# Fitting a helical minibinder to a Phytophthora methyltransferase

The surface this binder covers is a patch of largely hydrophobic strands, bordered by a helix and several loops. It belongs to the H3 lysine-79 specific histone-lysine N-methyltransferase of *Phytophthora infestans*. The binder is a 69-residue miniprotein with three helices. All structures and binding effects described here come from computation, and none has been measured.

The target sequence, which may be one domain of the enzyme: MLVRCYPDVFLDVGAGVGNVLAQVALTTKVRTCIGIEVRRDLVSLGRRCMQQLRKQYPRLSKVLLKQVDVRDVSMSRHSPICEATIVFANIFLFEEDAKLIVSRELSAMPEARVIVLTSLFCTRHRSSCSEPYCKSWKLDHQLEVQCSWKATPHPIYIYRKKL

The starting binder: DLLNDFQWGVQLGFIIAGEDASAEEQIEIVEASYEVYELAAESAGDEEAKEAIEETREEIIEIIEELAQ

This is the structural model for those sequences.
């Protein structure tokens, strides 16, 4: 698994200490894993853990964990964040204004081909929403069977670009 | 919380690998993911999470193998 998959760049919004970032870096062929997290204490802890593990797991050099508030930084315009092709956003517990900001910014990501959320883009409209993110992105249900194991995970919603 | 992270990471791994990933490639993702979370659960002293992650790993592998038939 050392061959990088051109051109995927993974972004985790709300990365915490970076467990999912590390997992993706070690299990996939992405060239970069970017994590953004608002809590400075979690970023500091995650960076220390990554640094300690890099000797044993050199592929963790692909991980970049940054302290970022999505209210203050435009994900769709700021490098290297805007380069993401695969996005995971754990927004389940975000306040509604933050969820709206994230939804609009993620839908505008210029290189993104897949967006994975822990809450729907639009909670009021499932099939005929007029918001730009509902027009450009469609919900994909292909992984439901593979996610039906006994210890049910918190739901994810997989959006693919309509083109 | 560790169990959710493990499962999300496996799902993300499958998404990134794509629809043409073989059963063998999917099992490699699950096994490599399990190693990461076994260490994380052990460091946290979270035996309940460790057991749940092990059970979930086994179930996911069984599903992959059944679908490959």
């Amino acid at each position: 698994m050392l061959v990088r998959c051109y051109p995927d760049v993974f972004l985790d919004v709300g990365a915490g200490v970076g467990n999912v970032l590390a997992q993706v870096a070690l299990t996939t062929k992405v060239r970069t894993c970017i994590g953004i997290e608002v809590r400075r204490d979690l970023v500091s802890l995650g960076r220390r853990c990554m640094q300690q593990l890099r000797k044993q797991y050199p592929r963790l050099s692909k991980v970049l964990l940054k302290q970022v508030d999505v209210r203050d930084v435009s994900m769709s315009r700021h490098s290297p964040i805007c380069e993401a092709t695969i996005v995971f956003a754990n927004i389940f517990l975000f306040e509604e204004d933050a969820k709206l900001i994230v939804s609009r910014e993620l839908s505008a990501m210029p290189e993104a081909r897949v967006i994975v959320l822990t809450s729907l883009f639009c909670t009021r409209h499932r099939s005929s929403c007029s918001e730009p993110y509902c027009k450009s992105w469609k919900l994909d249900h292909q992984l439901e069977v593979q996610c039906s194991w006994k210890a049910t995970p918190h739901p994810i919603y997989i959006y693919r670009k309509k083109l | 919380d560790l169990l959710n992270d493990f499962q999300w990471g496996v799902q993300l791994g499958f998404i990134i690998a794509g629809e043409d990933a073989s059963a063998e490639e999917q099992i490699e993702i699950v096994e490599a993911s399990y190693e990461v979370y076994e260490l994380a659960a052990e460091s946290a002293g979270d035996e309940e999470a460790k057991e749940a992650i092990e059970e979930t790993r086994e179930e996911i592998i069984e599903i992959i193998e059944e679908l490959a038939q």

Each candidate makes one edit to the parent, meaning the best design so far, and is compared with it.

## The target's helix and the neighboring hydrophobic patch

What happens with leucine in place of Val36? This valine, on the binder's second helix, only grazes the target's Leu26. The edit is predicted to diminish binding sharply, and the model finds no convincing placement for the binder. So faint an original contact does little to explain why one extra carbon matters.

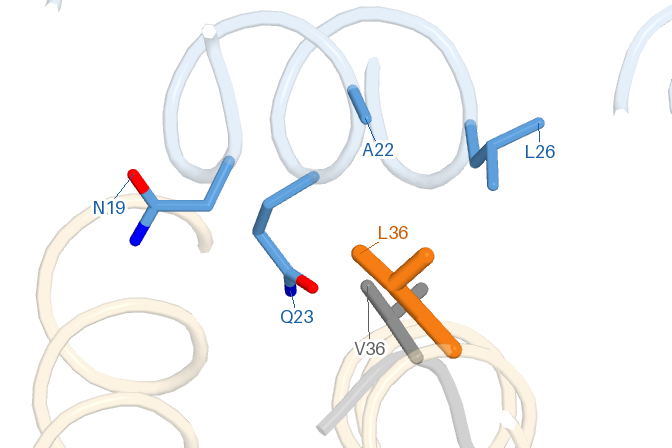
Leucine (orange) in place of binder Val36 (gray), with target Asn19, Ala22, Gln23 and Leu26 in blue. Only one of the repeated predictions is pictured each time, with dashes for its possible hydrogen bonds; the text counts only contacts that most of the models share.

How does the second helix respond to proline in place of Ile29, which brushes target Thr27? This candidate is predicted to bind far worse. Proline rests against Thr27, but the binder shifts and, despite some new contacts, loses the hydrogen bond from its Ser33 to target Gln23. Proline lacks a backbone amide hydrogen, so it may distort the helix.

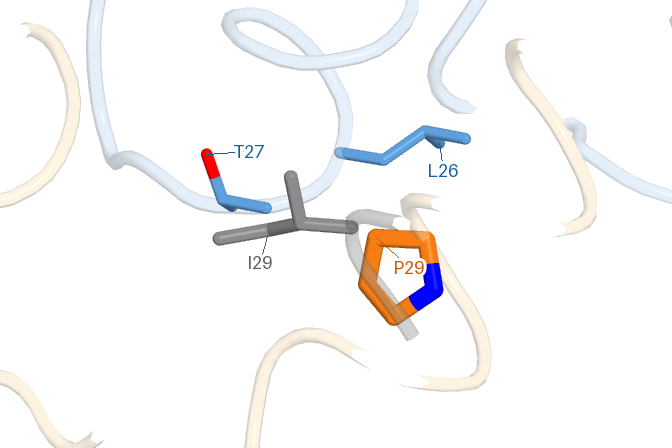
Proline in place of Ile29 near target Leu26 and Thr27, with the old binder overlaid on the new pose.

What about aspartate in place of Ile16? From the binder's first helix, the isoleucine nestles against target Thr28, Val30 and Ile86. Affinity is expected to be greatly reduced. No reliable bound arrangement emerges, probably because a charged group gives up water at a high cost beside these mostly nonpolar side chains.

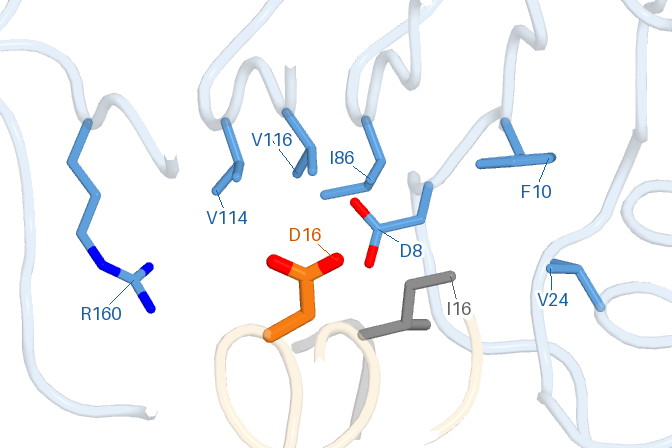
Aspartate in place of Ile16, overlaid on the parent's pose, with target Asp8, Phe10, Val24 and Ile86.

## In and around the interface's edge

Does lysine in place of Arg57 matter, when this arginine on the binder's third helix has no lasting contact with the target? The edit is predicted to boost binding, and the candidate becomes the parent. Lysine keeps the positive charge and likewise makes no steady contact, so the interface offers no explanation for the gain.

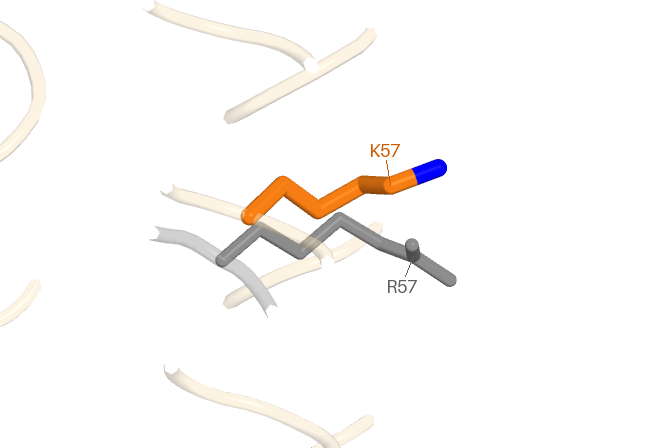
Lysine in place of Arg57, with no target residue near enough to draw.

How does leucine in place of Val36 fare in this new parent, where the valine still just skims target Leu26? By the model, the candidate is much less likely to bind. Once again the binder cannot be placed with confidence, so its Lys57 does not rescue this edit.

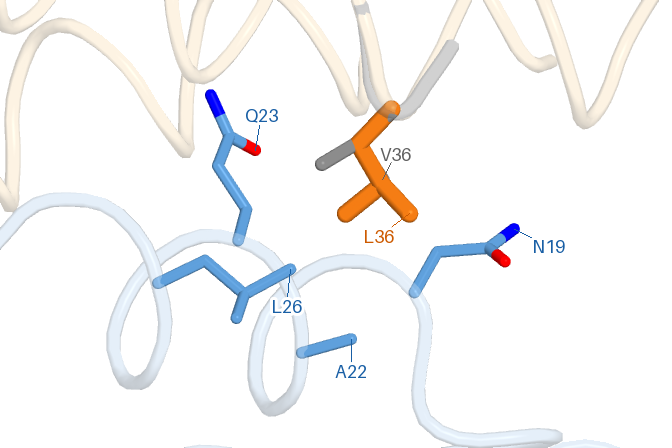
Leucine in place of Val36, overlaid on the parent's pose, beside target Asn19, Ala22, Gln23 and Leu26.

## Along the binder's first helix

What does valine in place of Trp8 do? The tryptophan lies against target Phe88, Asn90, Thr118, His154 and Ile156, and hydrogen-bonds to the backbone of His154. The edit is expected to enhance affinity, and it is carried forward alongside Lys57.

Valine keeps only the Phe88 contact, and the binder repositions. Its Gln11 lets go of target Cys147 and Trp149, while its Asp1 meets Cys147 and hydrogen-bonds to both the backbone and side chain of target Ser148. The benefit may come from this new seating, which would explain how a residue with fewer contacts can come out ahead.

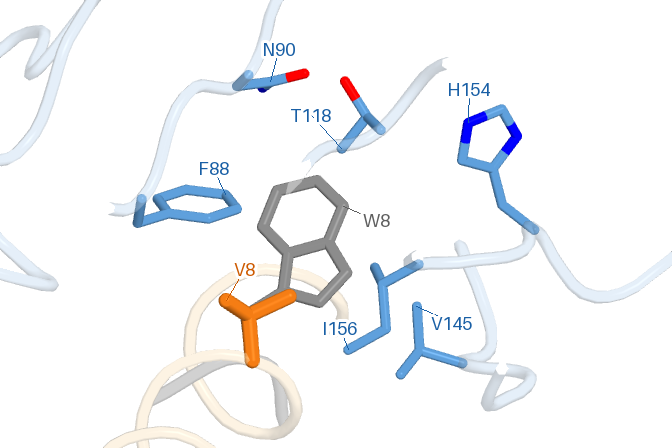
Valine in place of Trp8, among target Phe88, Asn90, Thr118, His154 and Ile156.

What follows from isoleucine in place of Asp5, which leans on target Val20? The candidate is predicted to bind much worse. Isoleucine makes only glancing contact with target Asn19, Val20 and Gln23, and binder Asp1 loses a hydrogen bond to target Trp149. The two nearby amides may make this spot better suited to a small polar side chain.

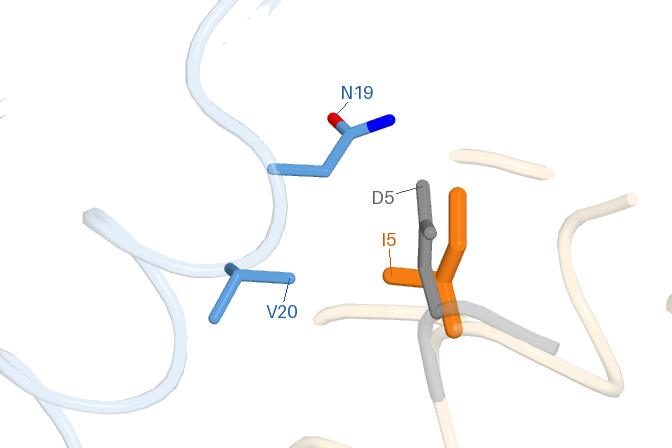
Isoleucine in place of Asp5, next to target Asn19 and Val20.

How does threonine in place of Ile16 compare, against target Thr28, Val30 and Ile86? The edit is predicted to diminish binding substantially. Threonine still reaches Thr28 and Ile86 but drops Val30, and the hydrogen bond between binder Asp1 and target Trp149 disappears. Even without a charge, a smaller and more polar residue seems a poor match for this patch.

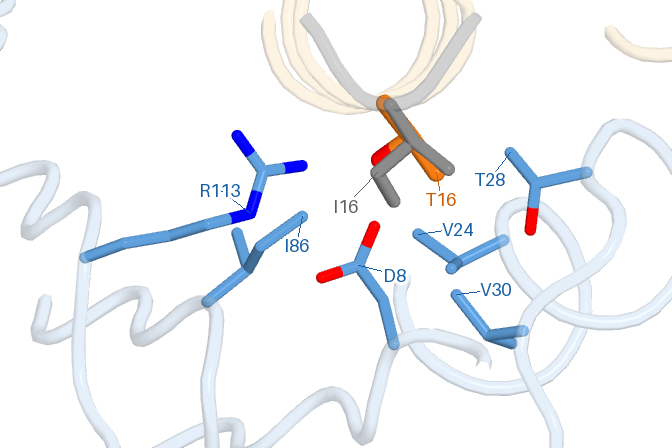
Threonine in place of Ile16, with target Val24, Thr28, Val30 and Ile86.

What changes with glutamine in place of Leu3, which touches target Gln146? Predicted binding stays about the same, and the parent is kept. Glutamine makes the same contact, suggesting that this position does not depend on a purely hydrophobic side chain.

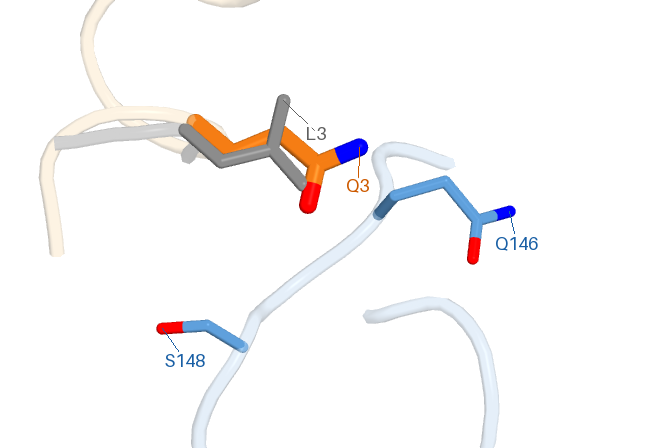
Glutamine in place of Leu3, near target Gln146 and Ser148.

What is the effect of phenylalanine in place of Val8, whose one partner is target Phe88? The model rates this candidate far less likely to bind and gives it no dependable pose. A rigid ring may not fit the seating adopted with valine. Size cannot be the whole story, though, since the larger tryptophan does support a bound pose.

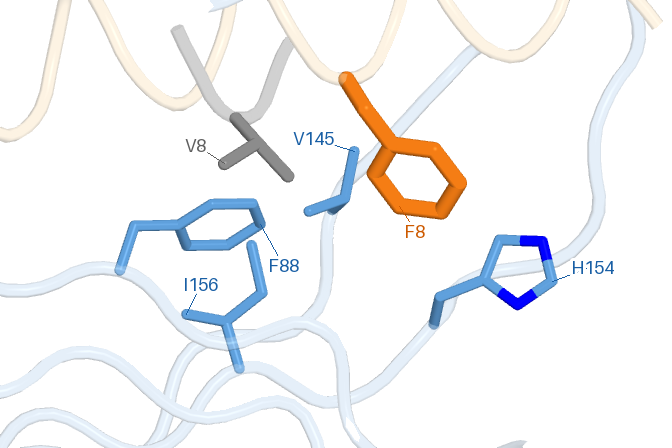
Phenylalanine in place of Val8, with target Phe88, Val145, His154 and Ile156.

## Around the target's helix

What does phenylalanine in place of Val36 bring? In the current parent, the valine lightly brushes target Asn19, Ala22, Gln23 and Leu26. Expected affinity is essentially unchanged, so valine stays. The ring makes firmer contact with Asn19, Ala22 and Leu26, to no evident advantage. Bulk alone therefore does not account for the leucine results, although those come from parents with Trp8 and a different pose.

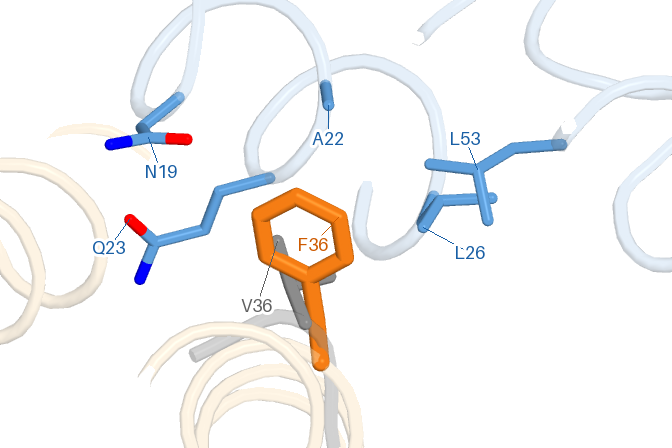
Phenylalanine in place of Val36, beside target Asn19, Ala22, Gln23 and Leu26.

How about valine in place of Leu12, which sits among target Phe10, Val24, Phe88 and Val116? This candidate is predicted to bind about as well as the parent, which is retained. Valine holds on to Phe10 and Val24 only. Meanwhile, binder Ile15 takes over the contact with target Ile86 from its neighbor Ile16, and binder Asp5 gains a hydrogen bond to target Asn19. These adjustments may offset the shorter reach.

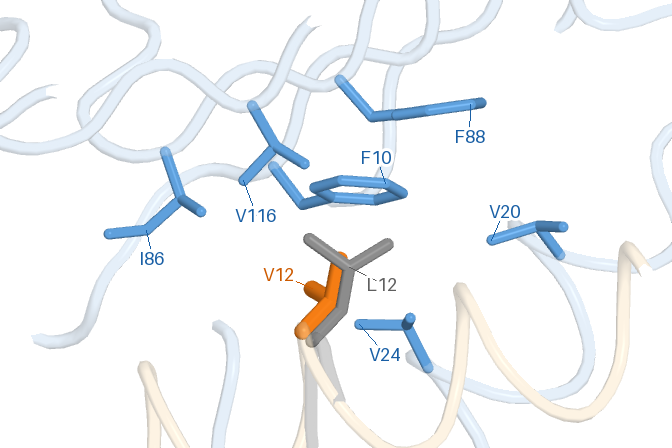
Valine in place of Leu12, among target Phe10, Val24, Phe88 and Val116.

Does lysine in place of Phe6 make a difference, given that this residue hydrogen-bonds to target Gln23 through its backbone? The edit is expected to reduce affinity severely. That bond survives, but the binder moves, bringing its Ile29 against target Thr27 and costing its Asp1 contacts with target Cys147, Ser148 and Trp149. The ring may help hold the binder's own shape, a role that interface contacts would not reveal.

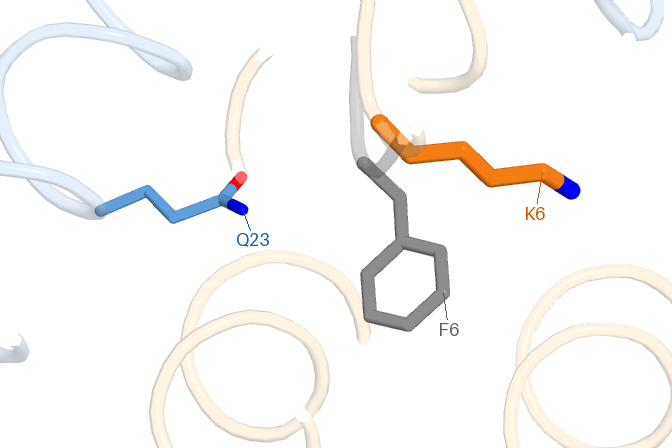
Lysine in place of Phe6, with target Gln23.

And glutamine in place of Val10, a first-helix residue that scarcely meets target Gln23? Much worse binding is predicted. Glutamine's contact is just as faint. Binder Asp5 picks up a hydrogen bond to target Asn19, but binder Asp1 loses its bonds to target Ser148 and Trp149. The effect looks indirect, perhaps arising from altered packing within the binder.

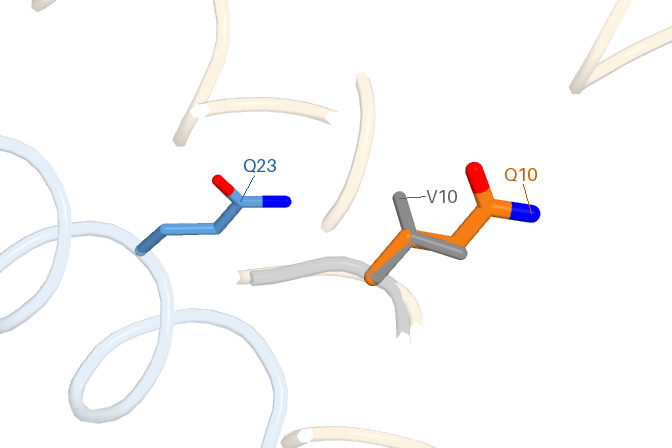
Glutamine in place of Val10, near target Gln23.

## The target's strands and adjoining loops

What comes of histidine in place of Ile15, which presses against target Val114 and Ile158? By the model, binding becomes far less likely, and no trustworthy pose is found. A flat, polar ring is probably a poor substitute for a branched hydrocarbon against these two aliphatic residues.

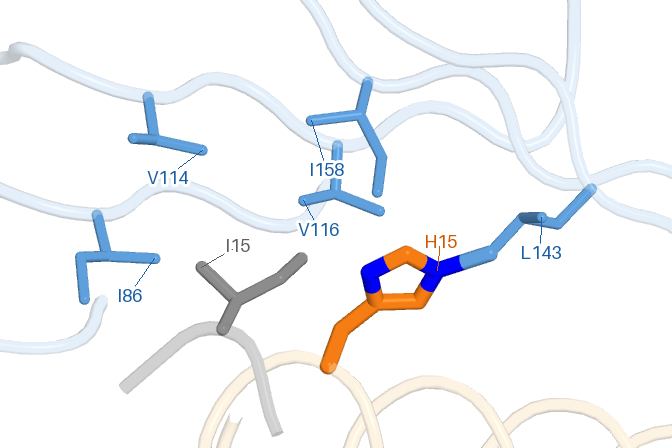
Histidine in place of Ile15, with target Ile86, Val114, Leu143 and Ile158.

How does glutamate in place of Ile16 suit the patch formed by target Thr28, Val30 and Ile86? It is predicted to diminish binding steeply, leaving the binder's placement uncertain. Glutamate is longer than aspartate but carries the same charge. Together with threonine, both point to a preference for hydrophobic bulk here.

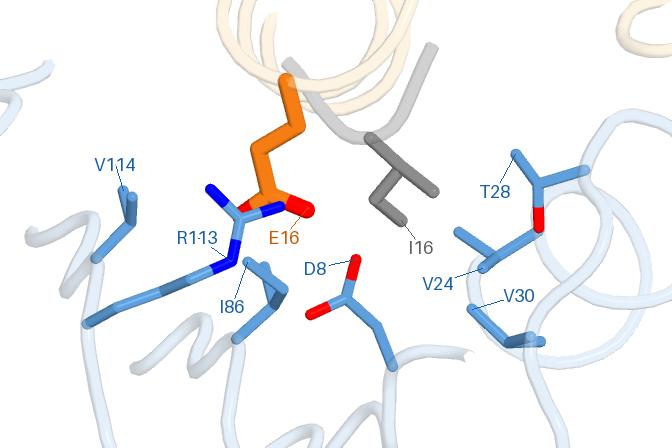
Glutamate in place of Ile16, overlaid on the parent's pose, with target Thr28, Val30, Ile86 and Arg113.

What happens with leucine in place of Gln7? The glutamine lies along target Val145 and Gln146 and hydrogen-bonds to the latter's backbone. The candidate is predicted to bind worse. Leucine retains only Val145, and binder Asp1 loses its hold on target Cys147 and Ser148. Leucine's side chain cannot form hydrogen bonds, so the edit plausibly removes a tether to this loop.

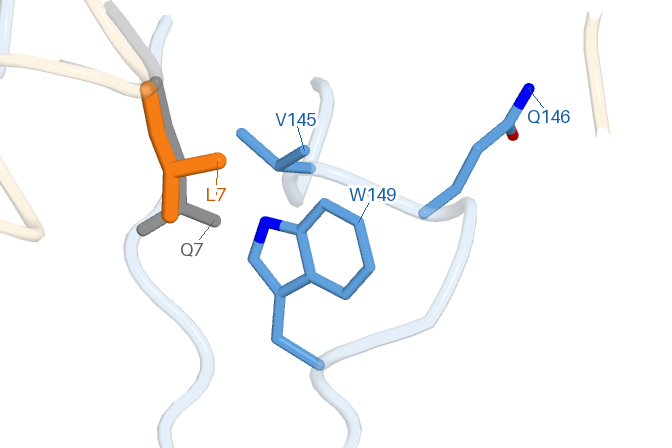
Leucine in place of Gln7, beside target Val145, Gln146 and Trp149.

## The interface as a whole

The best design carries two edits, lysine in place of Arg57 and valine in place of Trp8. It is predicted to bind far better than the starting binder, and its interface is modelled with confidence.

Its sequence: DLLNDFQVGVQLGFIIAGEDASAEEQIEIVEASYEVYELAAESAGDEEAKEAIEETKEEIIEIIEELAQ

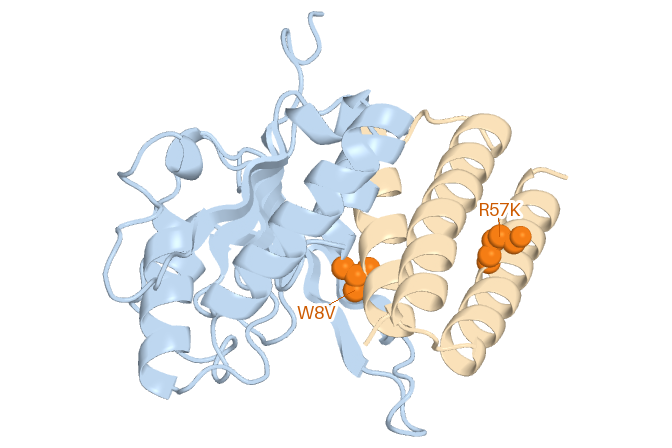
The final complex, with the target pale blue, the binder pale orange, and binder Val8 and Lys57 as orange spheres.

The predictions favor an aliphatic face on the binder's first helix. Val8 meets target Phe88, Leu12 sits among target Phe10, Val24, Phe88 and Val116, Ile15 covers target Val114 and Ile158, and Ile16 covers target Thr28, Val30 and Ile86. Valine is preferred to either aromatic tried at position 8 and is tolerated at 12.

Around that core, they favor polar side chains at binder positions 5 and 7. Binder Gln7 and Asp1 hydrogen-bond to the target loop running from Gln146 to Trp149, and binder Ser33 and Tyr37 to target Gln23. Several weaker-predicted candidates lose Asp1 contacts, although no edit tests positions 1, 33 or 37 directly.

The predictions allow glutamine at binder position 3 and phenylalanine at 36. They argue against polar or charged replacements at 15 and 16, proline at 29 and leucine at 36. They also favor keeping the binder's hydrophobic Phe6 and Val10, however little those side chains touch the target.